Target, a DUF4450 domain-containing protein from Cytophagales (possibly a single domain of it): MKTPFLILLNLFLIGAAFGQKQATTKLYFFSDPSAQLFTVSNPNEPILINQCTLVETNLDSLGLKIFKNRIVYIHLEPGQTYYFRRIISSHESMLATATLSACSEEDFWLNGYFAGMRTYRHYFLGKDSGLKLLAEEK

Starting design, a 66-residue minibinder: SKEEFEALKKEFDELQEQAKAKAKRVGGHQGEIIERIVRLLKKRAKRTNNVEEMRELVQKAKEVLA

Predicted structure:
Amino acid sequence: MKTPFLILLNLFLIGAAFGQKQATTKLYFFSDPSAQLFTVSNPNEPILINQCTLVETNLDSLGLKIFKNRIVYIHLEPGQTYYFRRIISSHESMLATATLSACSEEDFWLNGYFAGMRTYRHYFLGKDSGLKLLAEEK
Amino acid sequence: SKEEFEALKKEFDELQEQAKAKAKRVGGHQGEIIERIVRLLKKRAKRTNNVEEMRELVQKAKEVLA
């Protein structure tokens, strides 16, 4: 006599295979003043980060091109949300420098909003599909 | 000063309700941003006992409505 446990286990495995969607990673960027972000996967197609810019991706690593030939890789956990602001630093004896800095959700939204972050830009960066603009407010 | 804090908090709460209504009227992504800002400002308001910080929060809530 077949046990209902084996039937339930098979249904569970089938349901898991069909119902599972790979979680994407969300990266929020904002820069004041306006800036462009170049990625290793799309080196000639900039991501505009002068708005509240969301990049959704199924990549597990994001390669960023900074300072001409320098490449920085950020490890991405699936389903996580990351926040980055471009911070311009200045020294009285030196030129201002800009860096992309990780920040908290609270700091991103509040500092961004009161610095003029009012509109939304949404990209998808796919492992196989490349960079796609999904939505843009003007 | 305690009386000033409570008056500011009452004003803040009133502005927050107006900001929530604005987020709903605006809708879309801009409305979602405003809703998030309202939530984060309220979180800070619950944490503070500082009159100057509450004054700043009231001013920021007014900026959301502007």

The site is a helical stretch of the target bearing acidic Glu105 and Glu106 and hydrophobic Trp109, Leu110, Tyr113 and Phe114, along with loop residues Arg118 and Thr119 and strand residues Tyr120 and Glu137. The binder meets it with its second and third helices. Every structure and outcome here is a computed prediction, untested by experiment.

Mutations are always in the binder, and each trial is compared with the working design, the best so far, which changes only when beaten. Residues numbered above 100 belong to the target; the others are the binder's unless stated.

Trial 1. How does I33T/R39Y change affinity for the target?

Result: It is predicted to lower it. On helix 2, Thr33 still meets Trp109 and Tyr113, but brings a polar hydroxyl to those rings. Tyr39 gives up the salt bridge Arg39 made with Glu105 and finds no lasting partner. Either change could be responsible.

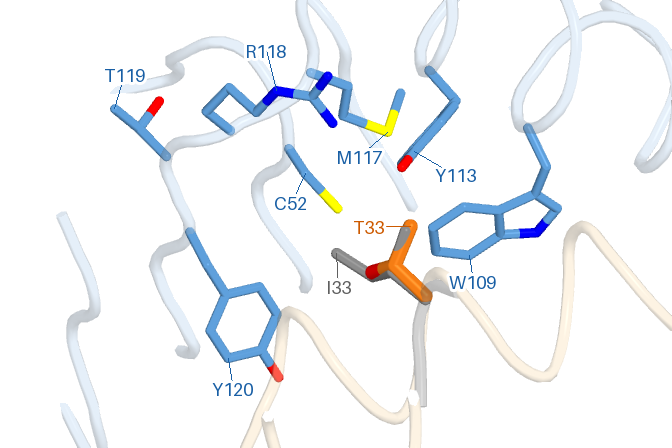
I33T near the target's Trp109 and Tyr113, with the old side chain gray, the new one orange and target residues blue. These views use one predicted model apiece and draw its polar contacts as dashes; the description keeps to bonds found in a majority of the models.

Trial 2. Can the I37V/L40I variant out-bind the working design?

Result: No, the prediction is roughly a tie. The shorter Val37 lets go of Leu110 but keeps Trp109, Tyr113 and Phe114, while Ile40 retains Leu40's partners, Glu106, Trp109 and Leu110. These conservative helix 2 swaps seem tolerated together, although His29's backbone hydrogen bond and Arg39's salt bridge disappear.

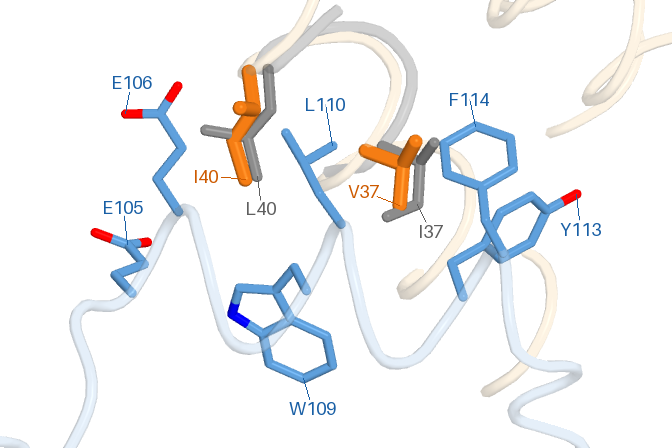
I37V/L40I with the target's Glu106, Trp109, Leu110, Tyr113 and Phe114.

Trial 3. Is I37V/V58A bad news for binding?

Result: No, it is good news: predicted binding improves. Val37 now touches only Tyr113, position 58 on helix 3 has no regular target contact before or after, and Arg39's salt bridge is lost. The contacts do not explain the gain. I37V/V58A is carried forward into the working design.

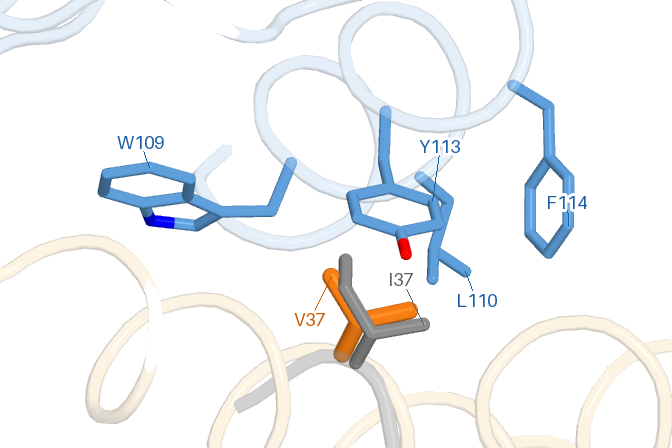
I37V beside the target's Trp109, Leu110, Tyr113 and Phe114.

Trial 4. Which way does affinity move with Q30Y/V37K?

Result: Sharply downward, in the prediction. Tyr30, on helix 2, loses Gln30's hydrogen bond to the Arg118 backbone. Lys37 trades contact with Tyr113 for a hydrogen bond to the Phe114 backbone, and Ile33 and Val64 also leave Tyr113. A charge amid these aromatic rings may be costly, though Tyr30 could share the blame.

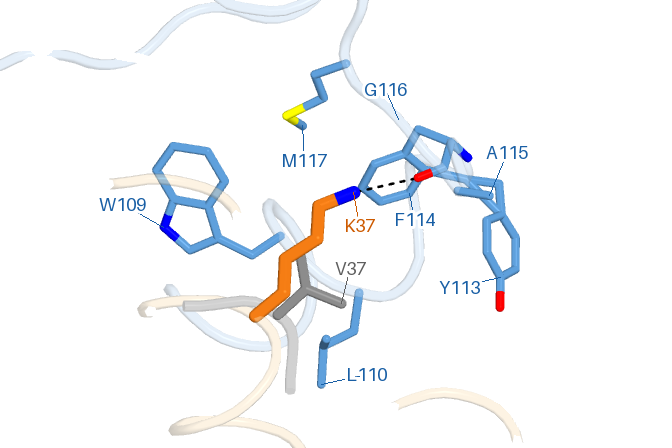
V37K near the target's Tyr113 and Phe114.

Trial 5. What is the call on I34D/L40M: keep, cut or indifferent?

Result: Cut; predicted binding worsens. Met40 keeps Leu40's current partners, Glu105, Trp109 and Leu110, and adds Glu106. Asp34 only grazes Tyr113, as Ile34 did. The contacts show no obvious loss, but aspartate is a poor helix former and might unsettle helix 2.

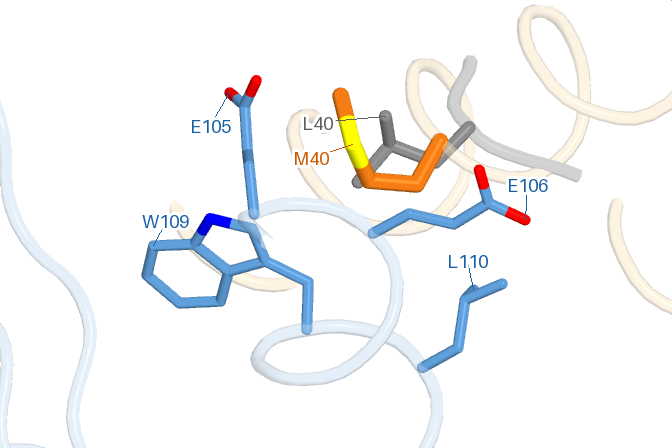
L40M among the target's Glu105, Glu106, Trp109 and Leu110.

Trial 6. Does R36K/V64Y improve the fit to the target?

Result: No, modelled binding becomes much worse. Lys36, on helix 2, lies against Trp109 as arginine did. On helix 3, Val64 nestled against Tyr113 and Phe114, whereas Tyr64 holds neither. Ile33 also loses Tyr113, and Leu41 loses Phe114. The tyrosine may be too large for this spot.

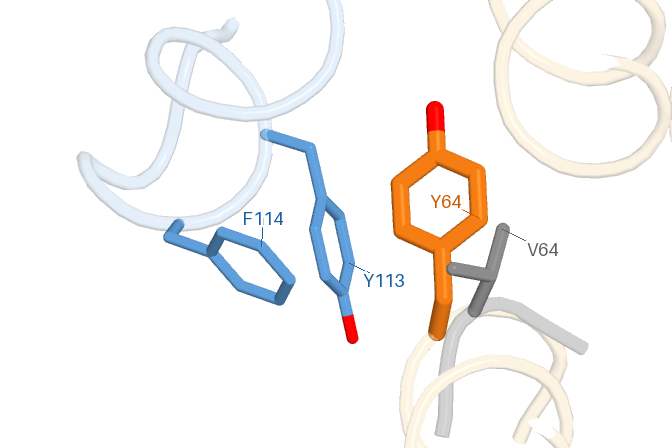
V64Y beside the target's Tyr113 and Phe114.

Trial 7. What does H29F/R36E do to affinity?

Result: It probably lowers it. On helix 2, Phe29 keeps His29's contact with Tyr120 and backbone hydrogen bond to Glu137, and also reaches the target's Cys52 and Trp109. Glu36 stays on Trp109 but puts a negative charge near Glu105. That repulsion may outweigh the gains, which include salt bridges from Arg39 and Lys43 to Glu105.

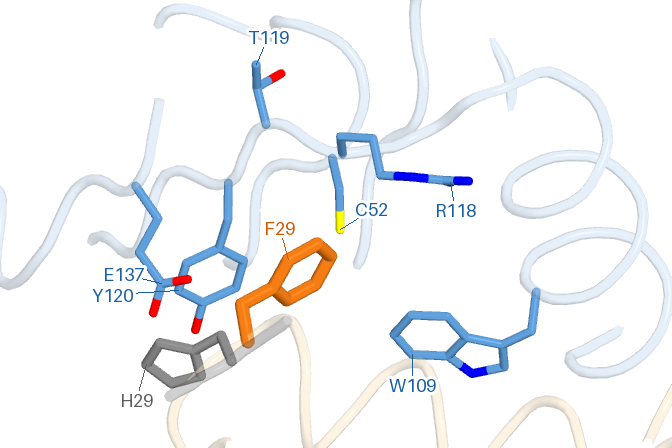
H29F with the target's Cys52, Trp109, Tyr120 and Glu137.

Trial 8. Can L41F/V64I out-bind the working design?

Result: No, it is predicted to fall far short. Phe41, on helix 2, still meets Leu110 and Phe114, and Ile64 still meets Tyr113 and Phe114. No lost contact accounts for the drop. Both side chains grow, so crowding around Phe114 is one possibility.

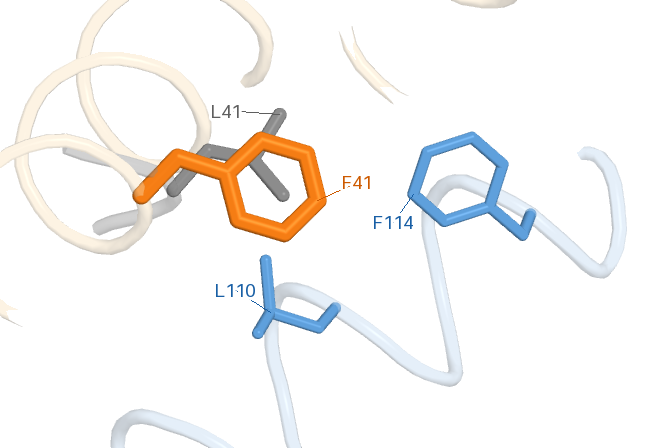
L41F against the target's Leu110 and Phe114.

Trial 9. Is I34V/R36Y bad news for binding?

Result: Yes, very bad news, according to the prediction. Val34 remains at the fringe of Tyr113. Tyr36 keeps Arg36's contact with Trp109 and adds a hydrogen bond to Glu105. The contacts leave the decline unexplained, and show that an extra hydrogen bond need not mean a better design.

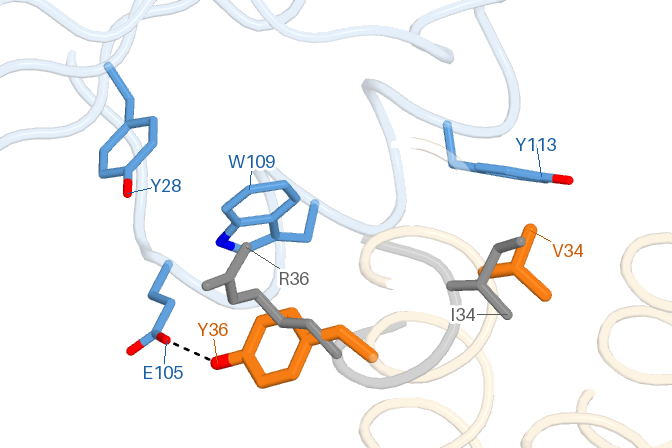
I34V/R36Y with the target's Tyr28, Glu105, Trp109 and Tyr113.

Trial 10. In which direction does I33A/L41F move affinity?

Result: Steeply downward, as modelled. Ile33 spanned Trp109 and Tyr113, but the small Ala33 reaches only Trp109. Phe41 keeps leucine's partners, while Arg47 loses its salt bridge to Glu106. Thinner hydrophobic cover at position 33 is a plausible cause, but cannot be separated from L41F.

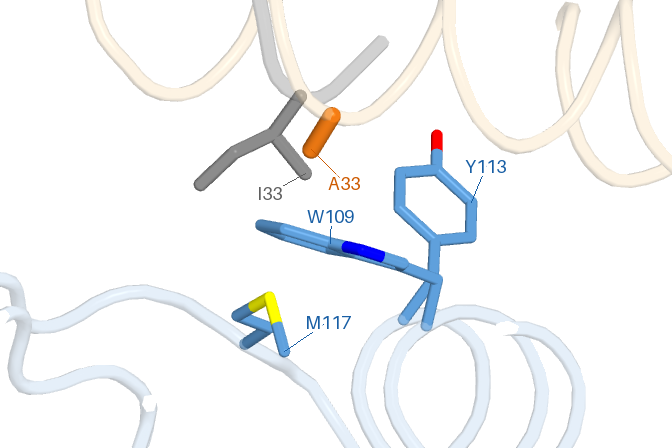
I33A near the target's Trp109, Tyr113 and Met117.

Trial 11. Keep, cut or indifferent: where does R44L/E63F land?

Result: Cut; binding is expected to be much weaker. On helix 2, Leu44 cannot replace Arg44's salt bridge to Glu106 and merely brushes Leu110. On helix 3, Phe63 settles against Phe114, which Glu63 hardly reached, but Leu41 loses that ring. The new aromatic contact apparently fails to offset these losses.

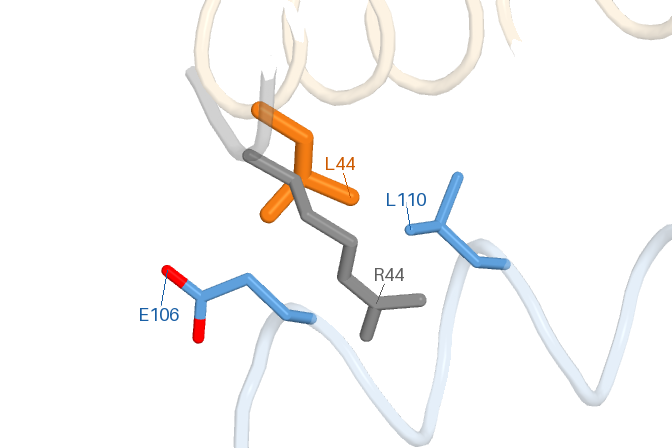
R44L with the target's Glu106 and Leu110.

Trial 12. Does R44K/K60M make the interface more complementary?

Result: No, predicted binding worsens. Lys44 keeps the positive charge, yet lies against Leu110 instead of pairing with Glu106. Met60, on helix 3, touches Phe114 as Lys60 did, and Leu41 again loses it. Together with trial 11, this suggests that arginine's reach and forked tip matter at position 44.

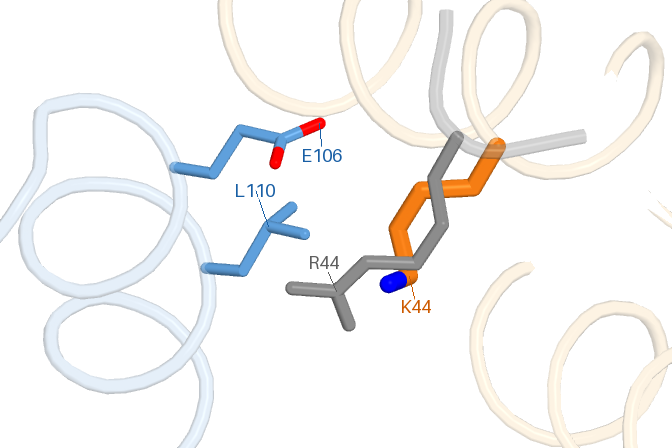
R44K beside the target's Glu106 and Leu110.

Trial 13. How does R36S/V37E change affinity?

Result: It is predicted to lower it greatly. Arg36 lay against Trp109 and Val37 against Tyr113, but the variant cannot be placed on the target with confidence, so its contacts are unknown. A short polar side chain and an acid are likely poor partners for those rings.

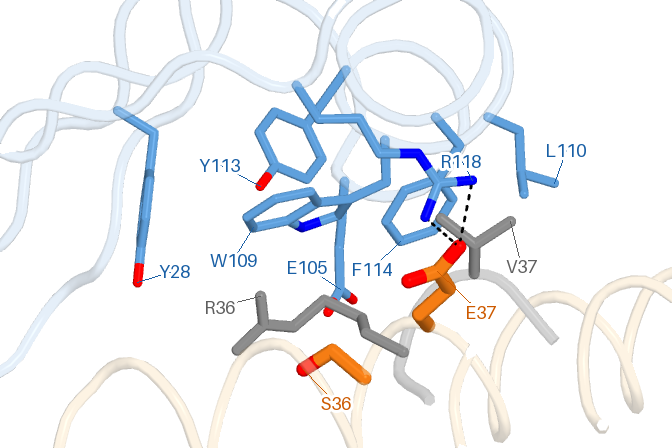
R36S/V37E with the target's Glu105, Trp109, Tyr113 and Phe114.

Trial 14. Can the L41G/V64L variant out-bind the working design?

Result: No, its computed binding falls far short. Gly41 has no side chain, so it loses Phe114 and scarcely meets Leu110. Leu64 keeps Tyr113 but also loses Phe114. Uncovering that ring probably hurts, and glycine may loosen the helix as well.

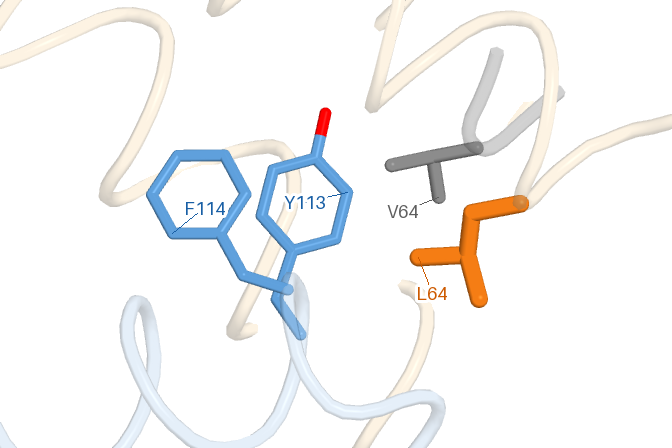
V64L near the target's Tyr113 and Phe114.

Trial 15. Is G28H/L41Y bad news for binding?

Result: Yes, predicted binding declines. His28, in the loop before helix 2, makes a backbone hydrogen bond to Glu137, which Gly28 only skimmed. Tyr41 hydrogen-bonds to the Leu110 backbone but leaves Phe114. The binder shifts, taking Ile33 and Val37 off Tyr113 and Lys60 off Phe114, and the new bonds seem not to compensate.

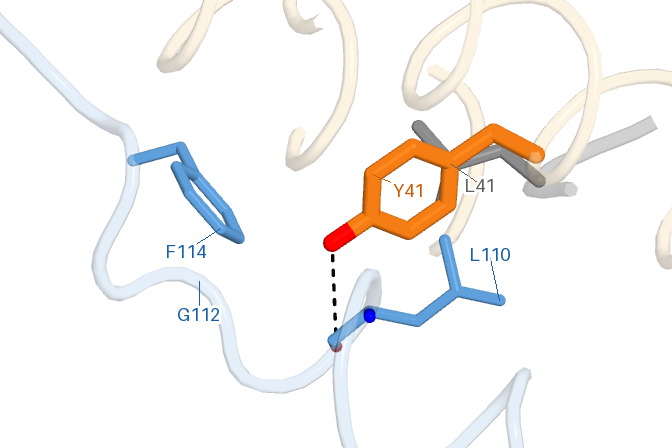
L41Y with the target's Leu110, Gly112 and Phe114.

Trial 16. Which way does affinity go with H29L/K60A?

Result: Far downward, in the model. Leu29 keeps Tyr120 and reaches the target's Leu54 and His122, but His29's backbone hydrogen bond to Glu137 is gone. Ala60 still touches Phe114, while Leu41 no longer does. Weaker anchoring at either end of the site could explain the drop.

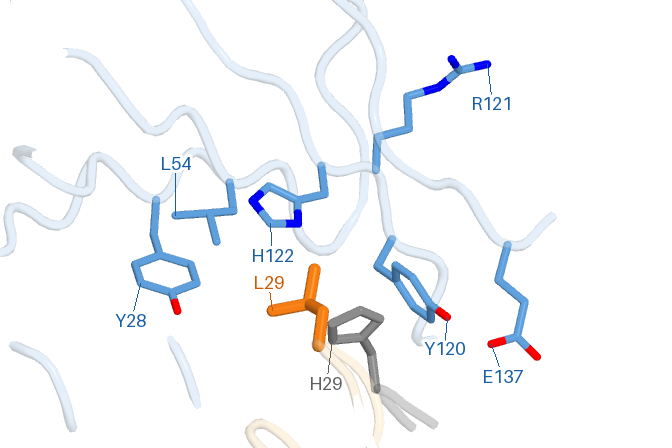
H29L among the target's Leu54, Tyr120, His122 and Glu137.

Trial 17. What is the verdict on I33V/L41F: keep, cut or indifferent?

Result: Cut; modelled binding worsens. Val33 holds Trp109 and Tyr113 and adds Met117. Phe41 keeps Leu110 and Phe114, but Lys60 loses Phe114. L41F also appears in trials 8 and 10, which casts suspicion on it, though it is never tried alone.

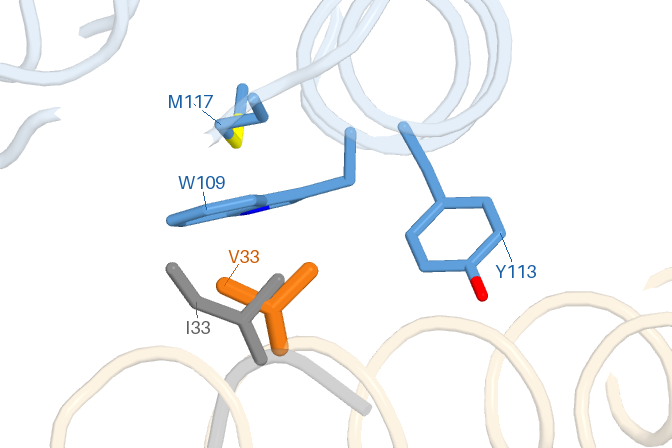
I33V with the target's Trp109, Tyr113 and Met117.

Trial 18. Does H29P/R36P improve complementarity with the target?

Result: No, binding is predicted to be far worse. Pro29 stays near Tyr120 and Glu137 but loses the backbone hydrogen bond, and Pro36 still touches Trp109. Proline has no backbone NH to donate, so it probably strains helix 2, especially midway along at position 36.

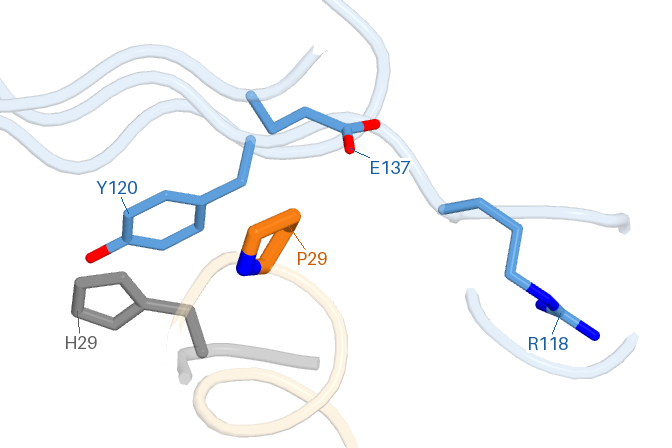
H29P near the target's Arg118, Tyr120 and Glu137.

Trial 19. How does Q30R/R36I change affinity for the target?

Result: It is predicted to raise it. Arg30 lies alongside Arg118, replacing Gln30's hydrogen bond to that residue's backbone. Ile36 keeps the Trp109 contact with a compact hydrophobic side chain that may suit the ring better. Ile33 also gains Tyr120, and Arg39 recovers its salt bridge to Glu105. Neither mutation can be credited alone, and both join the working design.

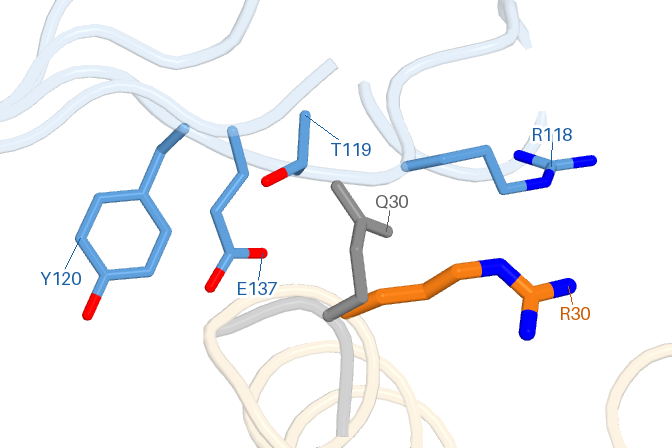
Q30R with the target's Arg118, Thr119, Tyr120 and Glu137.

The best design overall carries Q30R/R36I/I37V/V58A. It is predicted to bind better than the starting design, with a confidently modelled interface.

Final sequence: SKEEFEALKKEFDELQEQAKAKAKRVGGHRGEIIEIVVRLLKKRAKRTNNVEEMRELAQKAKEVLA

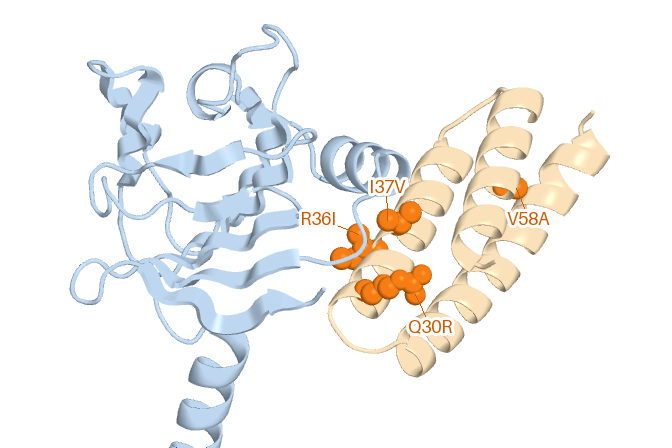
The final complex, with the target pale blue, the binder pale orange and the side chains that differ from the start as orange spheres.

What does this target want from a binder? Mutations always come in pairs here, so preferences at single positions are inferences. The predictions favor medium-sized aliphatic side chains over the hydrophobic patch: Ile33 across Trp109 and Tyr113, Ile36 on Trp109, Val37 on Tyr113, Leu40 (or perhaps isoleucine) on Trp109 and Leu110, Leu41 on Leu110 and Phe114, and Val64 on Tyr113 and Phe114. Lys60 adds further cover for Phe114.

At the acidic edge they favor arginines, with Arg39 pairing with Glu105, and Arg44 and Arg47 with Glu106. At the other end, the best design has His29 against Tyr120 with a backbone hydrogen bond to Glu137, Arg30 alongside Arg118, and Glu32 hydrogen-bonded to Tyr120.

The predictions argue against charge at position 37, acid at 36 near Glu105, smaller residues at 33, aromatic rings or glycine at 41, anything larger than valine at 64, replacing Arg44, and proline in helix 2. Extra contacts alone are a poor guide, since several variants gain them and still lose predicted affinity.